The target is tRNA-specific adenosine deaminase: MENLFTDEYFMRIAFNEAVTAFERDEIPVGAVIVCNNKIIAKAHNLTETLTDVTAHAEMQAITSAANYLGGKYLQDCTLYVTLEPCVMCGGALYWSQISKVVYGASDEKRGFKAKIGELHPKTEIVSGIMEEKCGQLMKEFFQRKR

The starting minibinder is: DRRFEMSEEDRAWARRQFRAMKNGEQPESIANLGRKKFLIMAFVGYAVLAKASEEEFDKLLDEAEEALQ

Here is the predicted structure of the unmutated complex.
């Protein structure tokens, strides 16, 4: 039986959230959280809409997923996010005990890898899923802002 | 109001979480936290990942509060 629930499948859904953010003049970062092949949270950057510099896609997705599960942690969950998480989101992911983080484009300046290197040692990290599309959307957004 | 301000009670709670996580204890659930506590937990997680000392942790909290004014 072919597995249709691939990292690319779920990253495409996170990318659609990023496009929604782009259309709303928000930084085009999208995120989904998946548990047992079910999407339990979708979010995108809302820092301008909420006037809140912490309203990153990941932070909203984590909050939404935790409320959905009513549970203690995000074990057995995977985050798909179109841009490498920053250190704030990295800290939230650490606390959540999420099992896997998949990201699209790297963020050499503000991403967690440059600042802290790793997340929780039990968290699997996959990078580069839809990297070109995710990165291009970010580049296009900031070029339009000039 | 989206300002991020920590009372001494918030800071004491944050230090307890930081110490617990450094000792491998189970952290508090992320469910049903208000925005302030959720952000504090994100900073605690970052401090643990960064292998901060207790002195560095207190400084990190000061920096976080200043940056999010």
């Amino acid at each position: 039986m072919e597995n249709l629930f691939t990292d690319e499948y779920f990253m495409r859904i996170a990318f659609n959230e990023a496009v929604t953010a782009f259309e709303r003049d928000e930084i085009p970062v999208g995120a989904v959280i998946v548990c047992n092949n079910k999407i339990i949270a979708k979010a995108h950057n809302l820092t301008e809409t909420l006037t809140d510099v912490t309203a990153h896609a990941e932070m909203q997705a984590i909050t939404s997923a935790a409320n959905y599960l009513g549970g203690k942690y995000l074990q057995d969950c995977t985050l798909y996010v179109t841009l490498e998480p920053c250190v704030m989101c990295g800290g939230a992911l650490y606390w959540s005990q999420i099992s896997k983080v998949v990201y699209g484009a790297s963020d050499e300046k503000r991403g967690f890898k440059a600042k802290i290197g790793e997340l929780h040692p039990k968290t699997e990290i996959v990078s580069g899923i839809m990297e070109e599309k995710c990165g291009q959307l970010m580049k296009e957004f900031f070029q339009r802002k000039r | 109001d989206r300002r991020f301000e920590m009372s001494e009670e918030d800071r004491a709670w944050a230090r307890r979480q930081f110490r617990a996580m450094k000792n491998g204890e189970q952290p508090e659930s992320i469910a049903n936290l208000g925005r302030k506590k959720f952000l504090i937990m994100a900073f605690v997680g970052y401090a643990v990942l960064a292998k901060a000392s207790e002195e560095e942790f207190d400084k990190l909290l000061d920096e976080a509060e200043e940056a999010l004014q």

All structures and binding outcomes here are predictions from modeling, not measurements.

Does Ala42Phe+Val44Ser raise, lower, or preserve the starting binder's affinity? It is predicted to lower it sharply. In the binder's second helix, Ala42 rests against target Met88 and Ala92, and Val44 against target Trp95. The candidate has no reliable bound structure. Phenylalanine may crowd a tight space, while serine may weaken a nonpolar contact.

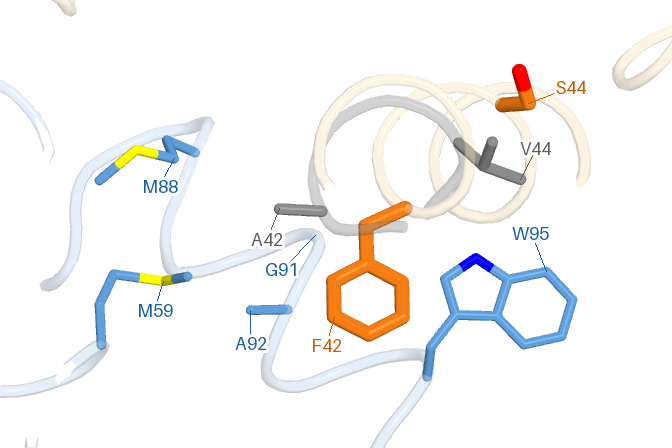
Ala42Phe+Val44Ser, with old side chains in gray, new ones in orange, and target residues including Met88, Ala92 and Trp95 in blue. Only one of the repeated predictions is pictured each time, with dashes for its possible hydrogen bonds; a bond that most other predictions lack is treated as absent in the text.

How would Arg35Met+Leu49His alter binding compared with the parent sequence, meaning the best design so far? It is expected to weaken it greatly. Binder Arg35 forms a salt bridge with target Asp52, and binder Leu49 nestles among target Tyr94, Ile116 and Leu119. The candidate cannot be placed confidently, but losing the charge and putting a polar ring in a hydrophobic patch could both hurt.

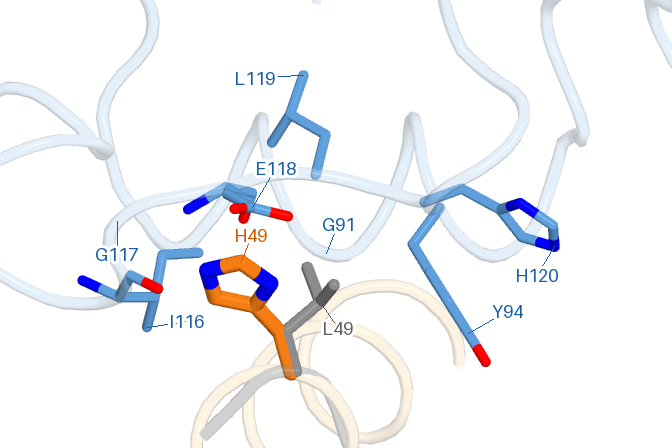
Leu49His, overlaid on the parent's pose, near target Tyr94, Ile116 and Leu119.

Would you expect Gln26Leu+Ile30Phe to help this binder engage the target? Yes, it is predicted to help, and both loop changes are kept. Leu26 gives up a hydrogen bond to target Tyr73 but lies against that ring and Gln97. Binder Phe30 retains contacts with target Ala66, Leu74, Trp95 and Ser96 and adds Ile62 and Tyr73, while binder Phe38 now reaches Trp95. Broader nonpolar packing probably explains the gain, though neither change is tested alone.

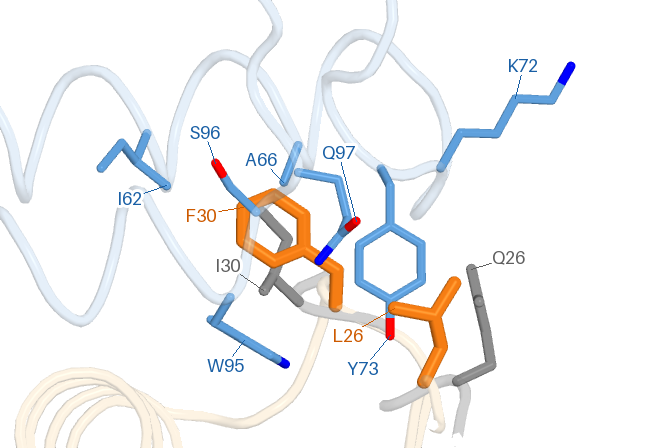
Gln26Leu+Ile30Phe beside target Ile62, Tyr73, Trp95 and Gln97.

Does Leu26Arg undermine what the parent sequence already does well? Yes, modeled binding falls, so leucine stays. Arginine still leans on target Tyr73 and replaces packing against target Gln97 with a hydrogen bond. That bond may not repay the cost of confining a flexible, charged side chain.

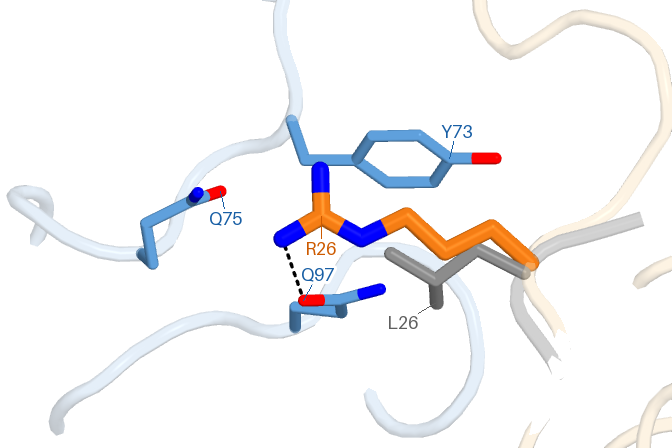
Leu26Arg with target Tyr73, Gln75 and Gln97.

Relative to the parent sequence, is Glu28Arg+Gly45Tyr a tighter or a looser binder? Far looser, by prediction. Binder Glu28 only grazes target Tyr73 and Trp95, and Gly45, in the binder's second helix, just brushes target Gly91 and Tyr94. No dependable complex emerges. Tyrosine may not fit where glycine sits, although the charge reversal could also contribute.

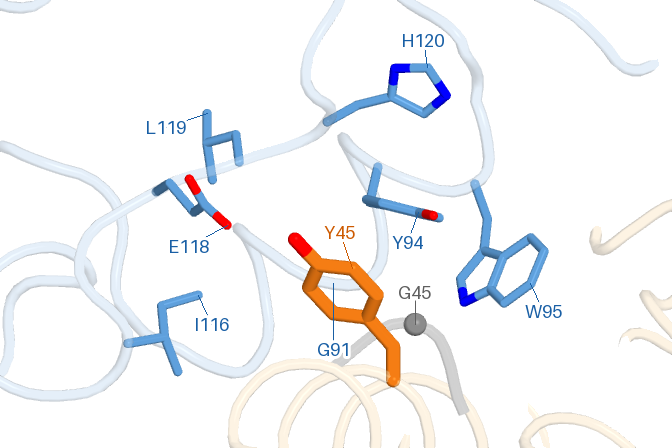
Gly45Tyr near target Gly91, Tyr94 and Trp95.

Does Leu26Arg+Phe43Ala raise, lower, or preserve binding? It lowers predicted binding steeply. Arg26 keeps only target Tyr73, Ala43 loses phenylalanine's contact with target Met88, and binder Phe38 parts from target Trp95. Since Leu26Arg alone costs less, the ring at binder position 43 appears to provide useful packing.

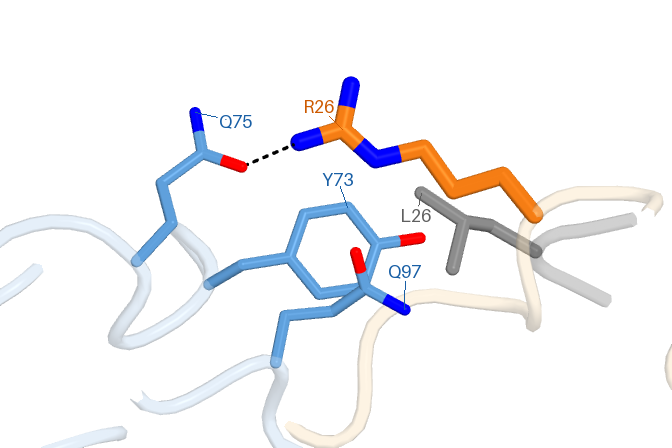
Leu26Arg alongside target Tyr73, Gln75 and Gln97.

How would Ala31Gly+Asn32Ala change the interaction? It is predicted to strengthen it, and both changes join the parent sequence. Ala31 sits against target Ala66 and Gly71, whereas Gly31 merely skims Ala66 and Trp95. Binder position 32 loses its faint touch on target Asn67. Nearby, binder Ser29 gains packing against target Gly71, and binder Phe30 forms a backbone-to-backbone hydrogen bond with it. A more pliable loop may settle better.

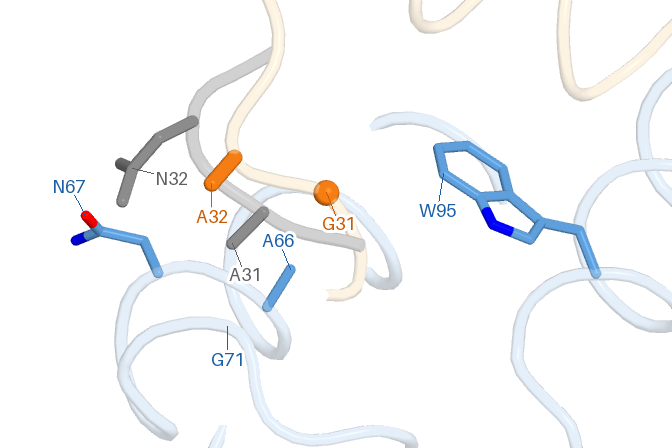
Ala31Gly+Asn32Ala near target Ala66, Asn67, Gly71 and Trp95.

Would you expect Ala42Met+Gly45Ala to help the binder engage? No, it is predicted to hinder engagement severely. Binder Ala42 meets target Ala92, and binder Gly45 lies by target Gly91 and Tyr94. The candidate's placement is uncertain, but both changes add bulk where the two helices seem to leave little room.

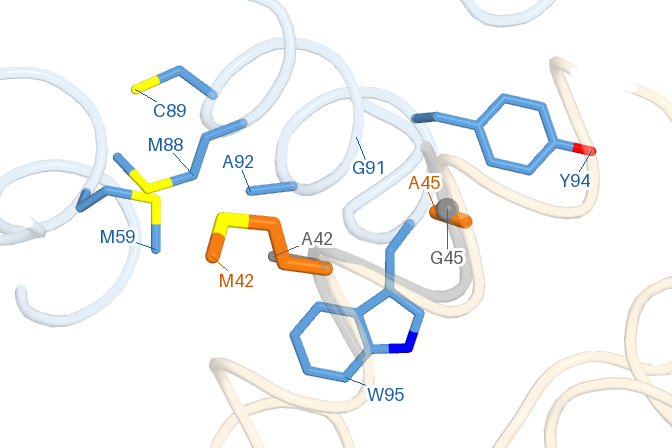
Ala42Met+Gly45Ala with target Met88, Gly91, Ala92 and Tyr94.

Does Leu26Pro+Gly45Pro undermine the parent sequence's hold on the target? Yes, computed binding is much weaker. Leu26 normally covers target Tyr73 and Gln97, and Gly45 faces target Gly91. No trustworthy pose results. Proline restricts the backbone and lacks an amide hydrogen, so it could distort the binder's loop, its second helix, or both.

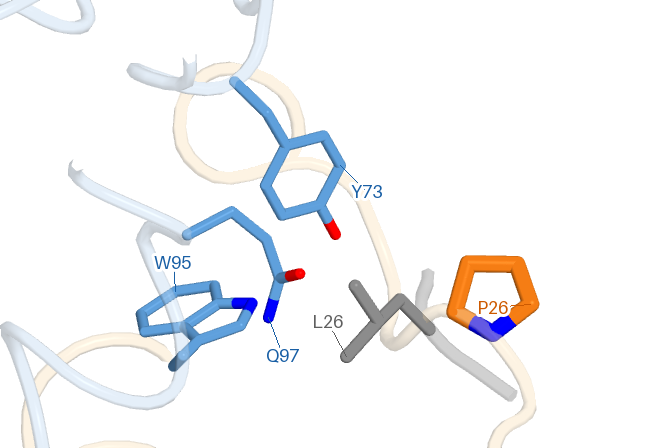
Leu26Pro, overlaid on the parent's pose, near target Tyr73, Trp95 and Gln97.

Is Glu28Ile+Phe30Asp a tighter or a looser binder than the parent sequence? It is modeled as much looser. Ile28 gains a backbone hydrogen bond to target Tyr73, but Asp30 exchanges all of phenylalanine's contacts for a glancing one with target Lys72. Binder Ser29 also leaves target Gly71. A carboxylate probably suits this largely hydrophobic pocket poorly.

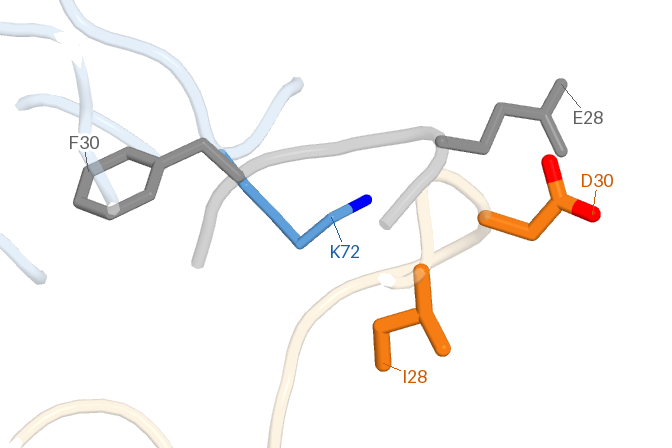
Glu28Ile+Phe30Asp near target Lys72, with the parent overlaid on the candidate's pose.

Does Tyr46Lys raise, lower, or preserve binding? It greatly lowers the expected affinity. Tyr46, in the binder's second helix, lies across target Val87 and Ile116. With lysine, the complex cannot be modeled reliably, suggesting that these nonpolar side chains prefer a broad ring to a slender, charged partner.

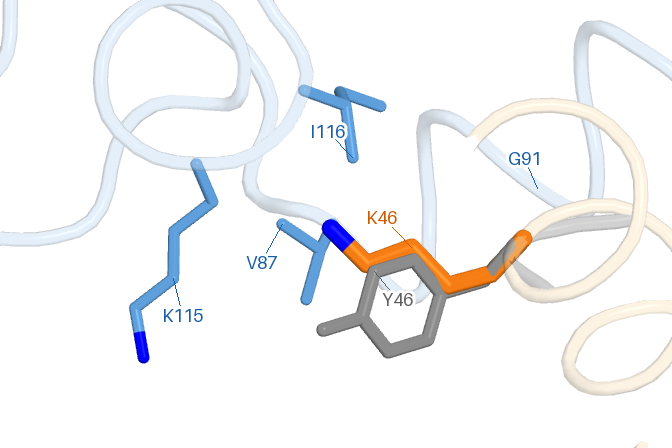
Tyr46Lys, overlaid on the parent's pose, near target Val87, Lys115 and Ile116.

How would Ala64Val change the interaction? It is predicted to strengthen it, and valine is carried forward. Position 64, in the binder's third helix, makes no consistent target contact with either side chain, so contacts do not explain the gain. Better packing within the binder is one possibility.

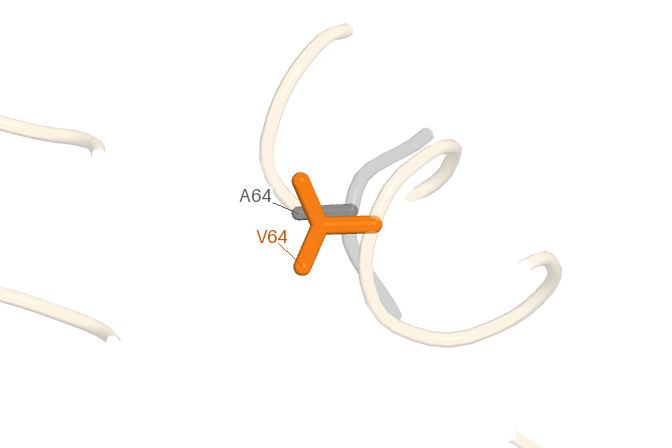
Ala64Val, with no target residue close enough to be drawn.

Would you expect Phe30Pro to help engagement? No, predicted binding drops a long way. Proline still touches target Ile62, Tyr73, Trp95 and Ser96, but loses Ala66, Leu74 and the backbone hydrogen bond with Gly71. Binder Glu28 and Ser29 gain hydrogen bonds to target Trp95 and Gly71, respectively, yet these apparently cannot offset a less well filled pocket.

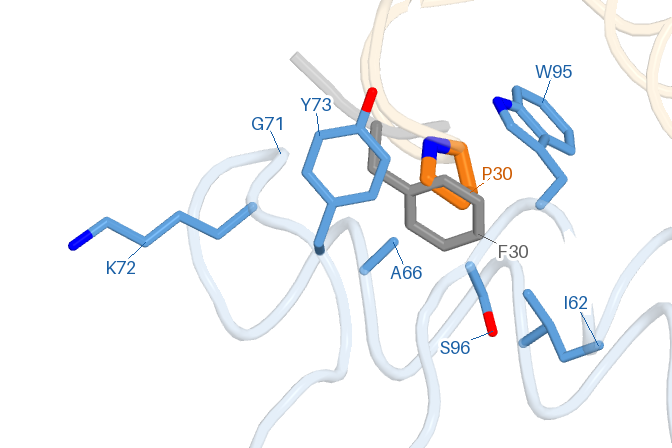
Phe30Pro among target Ile62, Ala66, Gly71, Tyr73 and Trp95.

Does Met41Phe+Gly45Asn undermine what the parent sequence achieves? Yes, the predicted loss is large. Binder Met41 presses against target Trp95, one helical turn from binder Gly45. The candidate finds no convincing bound arrangement. A rigid ring may fit worse than methionine, and asparagine may crowd target Gly91 and Tyr94.

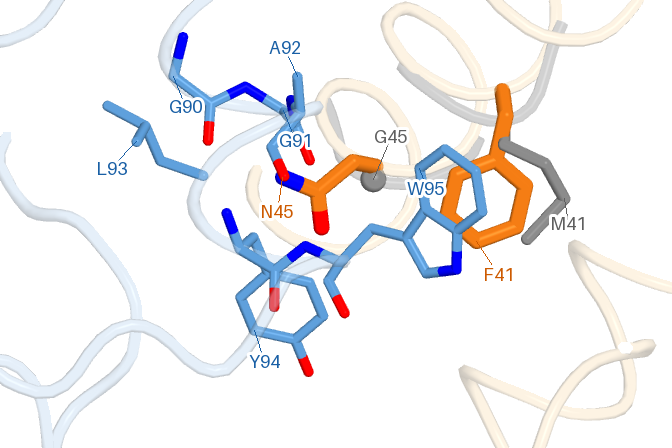
Met41Phe+Gly45Asn, overlaid on the parent's pose, near target Gly91, Tyr94 and Trp95.

Relative to the parent sequence, is Met21Phe+Phe30Ser tighter or looser? It is computed to be far looser. Met21, in the binder's first helix, contacts target Tyr94 and Trp95, while binder Phe30 fills the neighboring pocket. The new pose is unresolved. Serine probably leaves that pocket underfilled, though Met21Phe may share responsibility.

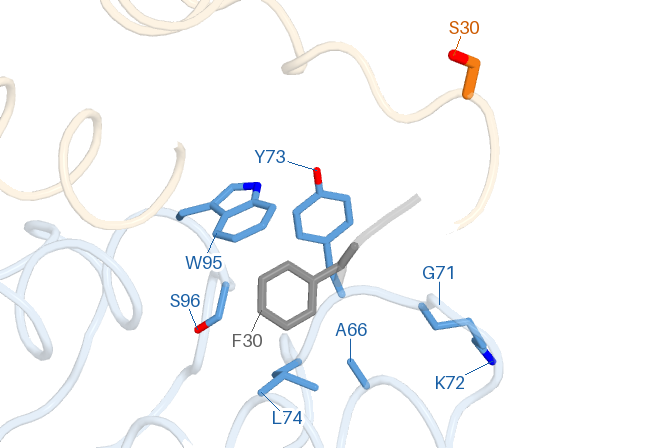
Phe30Ser, overlaid on the parent's pose, near target Ala66, Tyr73, Leu74 and Trp95.

Does Ser29Tyr+Met41Ala raise, lower, or preserve binding? It lowers modeled binding substantially. Tyr29 spreads from target Gly71 onto Lys72 and Tyr73, and Ala41 still touches target Trp95, now joined by binder Trp13 and Gln17. However, binder Phe30 loses its backbone bond with target Gly71, and binder Phe38 loses Trp95. The added contacts seem to come at the expense of a better fit.

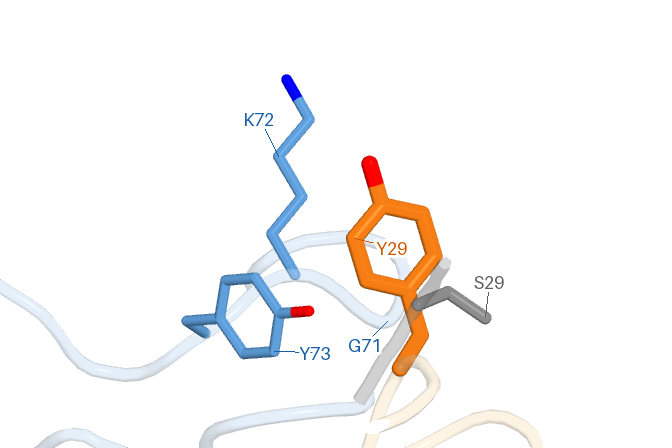
Ser29Tyr beside target Gly71, Lys72 and Tyr73.

How would Leu26Glu+Met41Leu change the interaction? It is expected to weaken it considerably. Glu26 scarcely reaches target Tyr73 and Gln97, while Leu41 keeps target Trp95 and adds a backbone hydrogen bond to it. Binder Ser29 loses its packing and Phe30 its backbone bond with target Gly71, and binder Leu33 leaves Trp95. Together the changes appear to unseat the loop.

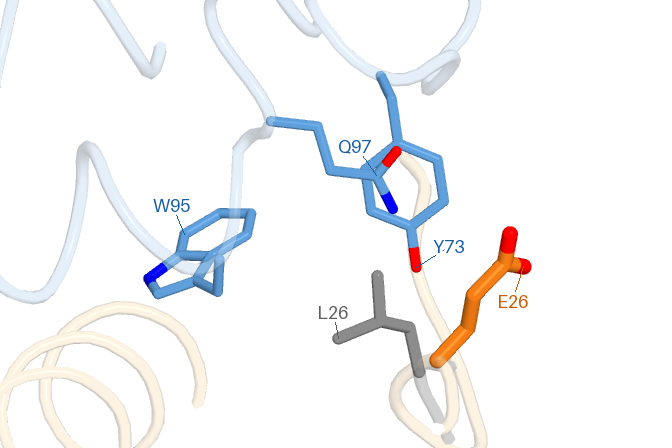
Leu26Glu near target Tyr73, Trp95 and Gln97.

The best design carries Gln26Leu+Ile30Phe+Ala31Gly+Asn32Ala+Ala64Val and is predicted to bind far better than the start, with a confidently modeled interface. Its sequence is: DRRFEMSEEDRAWARRQFRAMKNGELPESFGALGRKKFLIMAFVGYAVLAKASEEEFDKLLDEVEEALQ

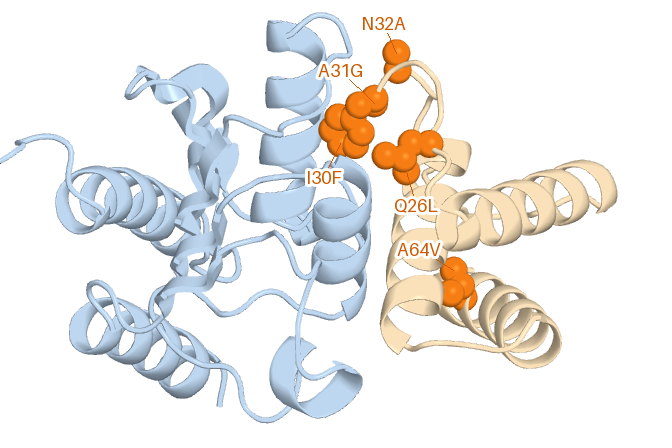
The final complex, with the target in pale blue, the binder in pale orange, and side chains that differ from the start as orange spheres.

The predictions favor a binder that surrounds target Trp95 with hydrophobic side chains. In the binder's loop, they favor Phe30 in the pocket lined by target Ile62, Ala66, Tyr73 and Leu74, and nonpolar Leu26 over Tyr73. Binder Gly31 and Ala32 accompany a backbone hydrogen bond from Phe30 to target Gly71.

Along the binder's second helix, the evidence is clearest for aromatic Tyr46 against target Val87 and Ile116, and Phe43 against target Met88. The best model also retains packing by binder Met21, Phe38, Met41 and Leu49, plus salt bridges from binder Arg2 and Arg35 to target Asp52, though none is tested alone. Away from the interface, binder Val64 is favored over alanine.

Binder Ala42 and Gly45 seem best left small, bearing in mind that every replacement there comes with a second change. The predictions also argue against charge at binder positions 26, 30 and 46, proline or serine at 30, and new contacts that displace the loop.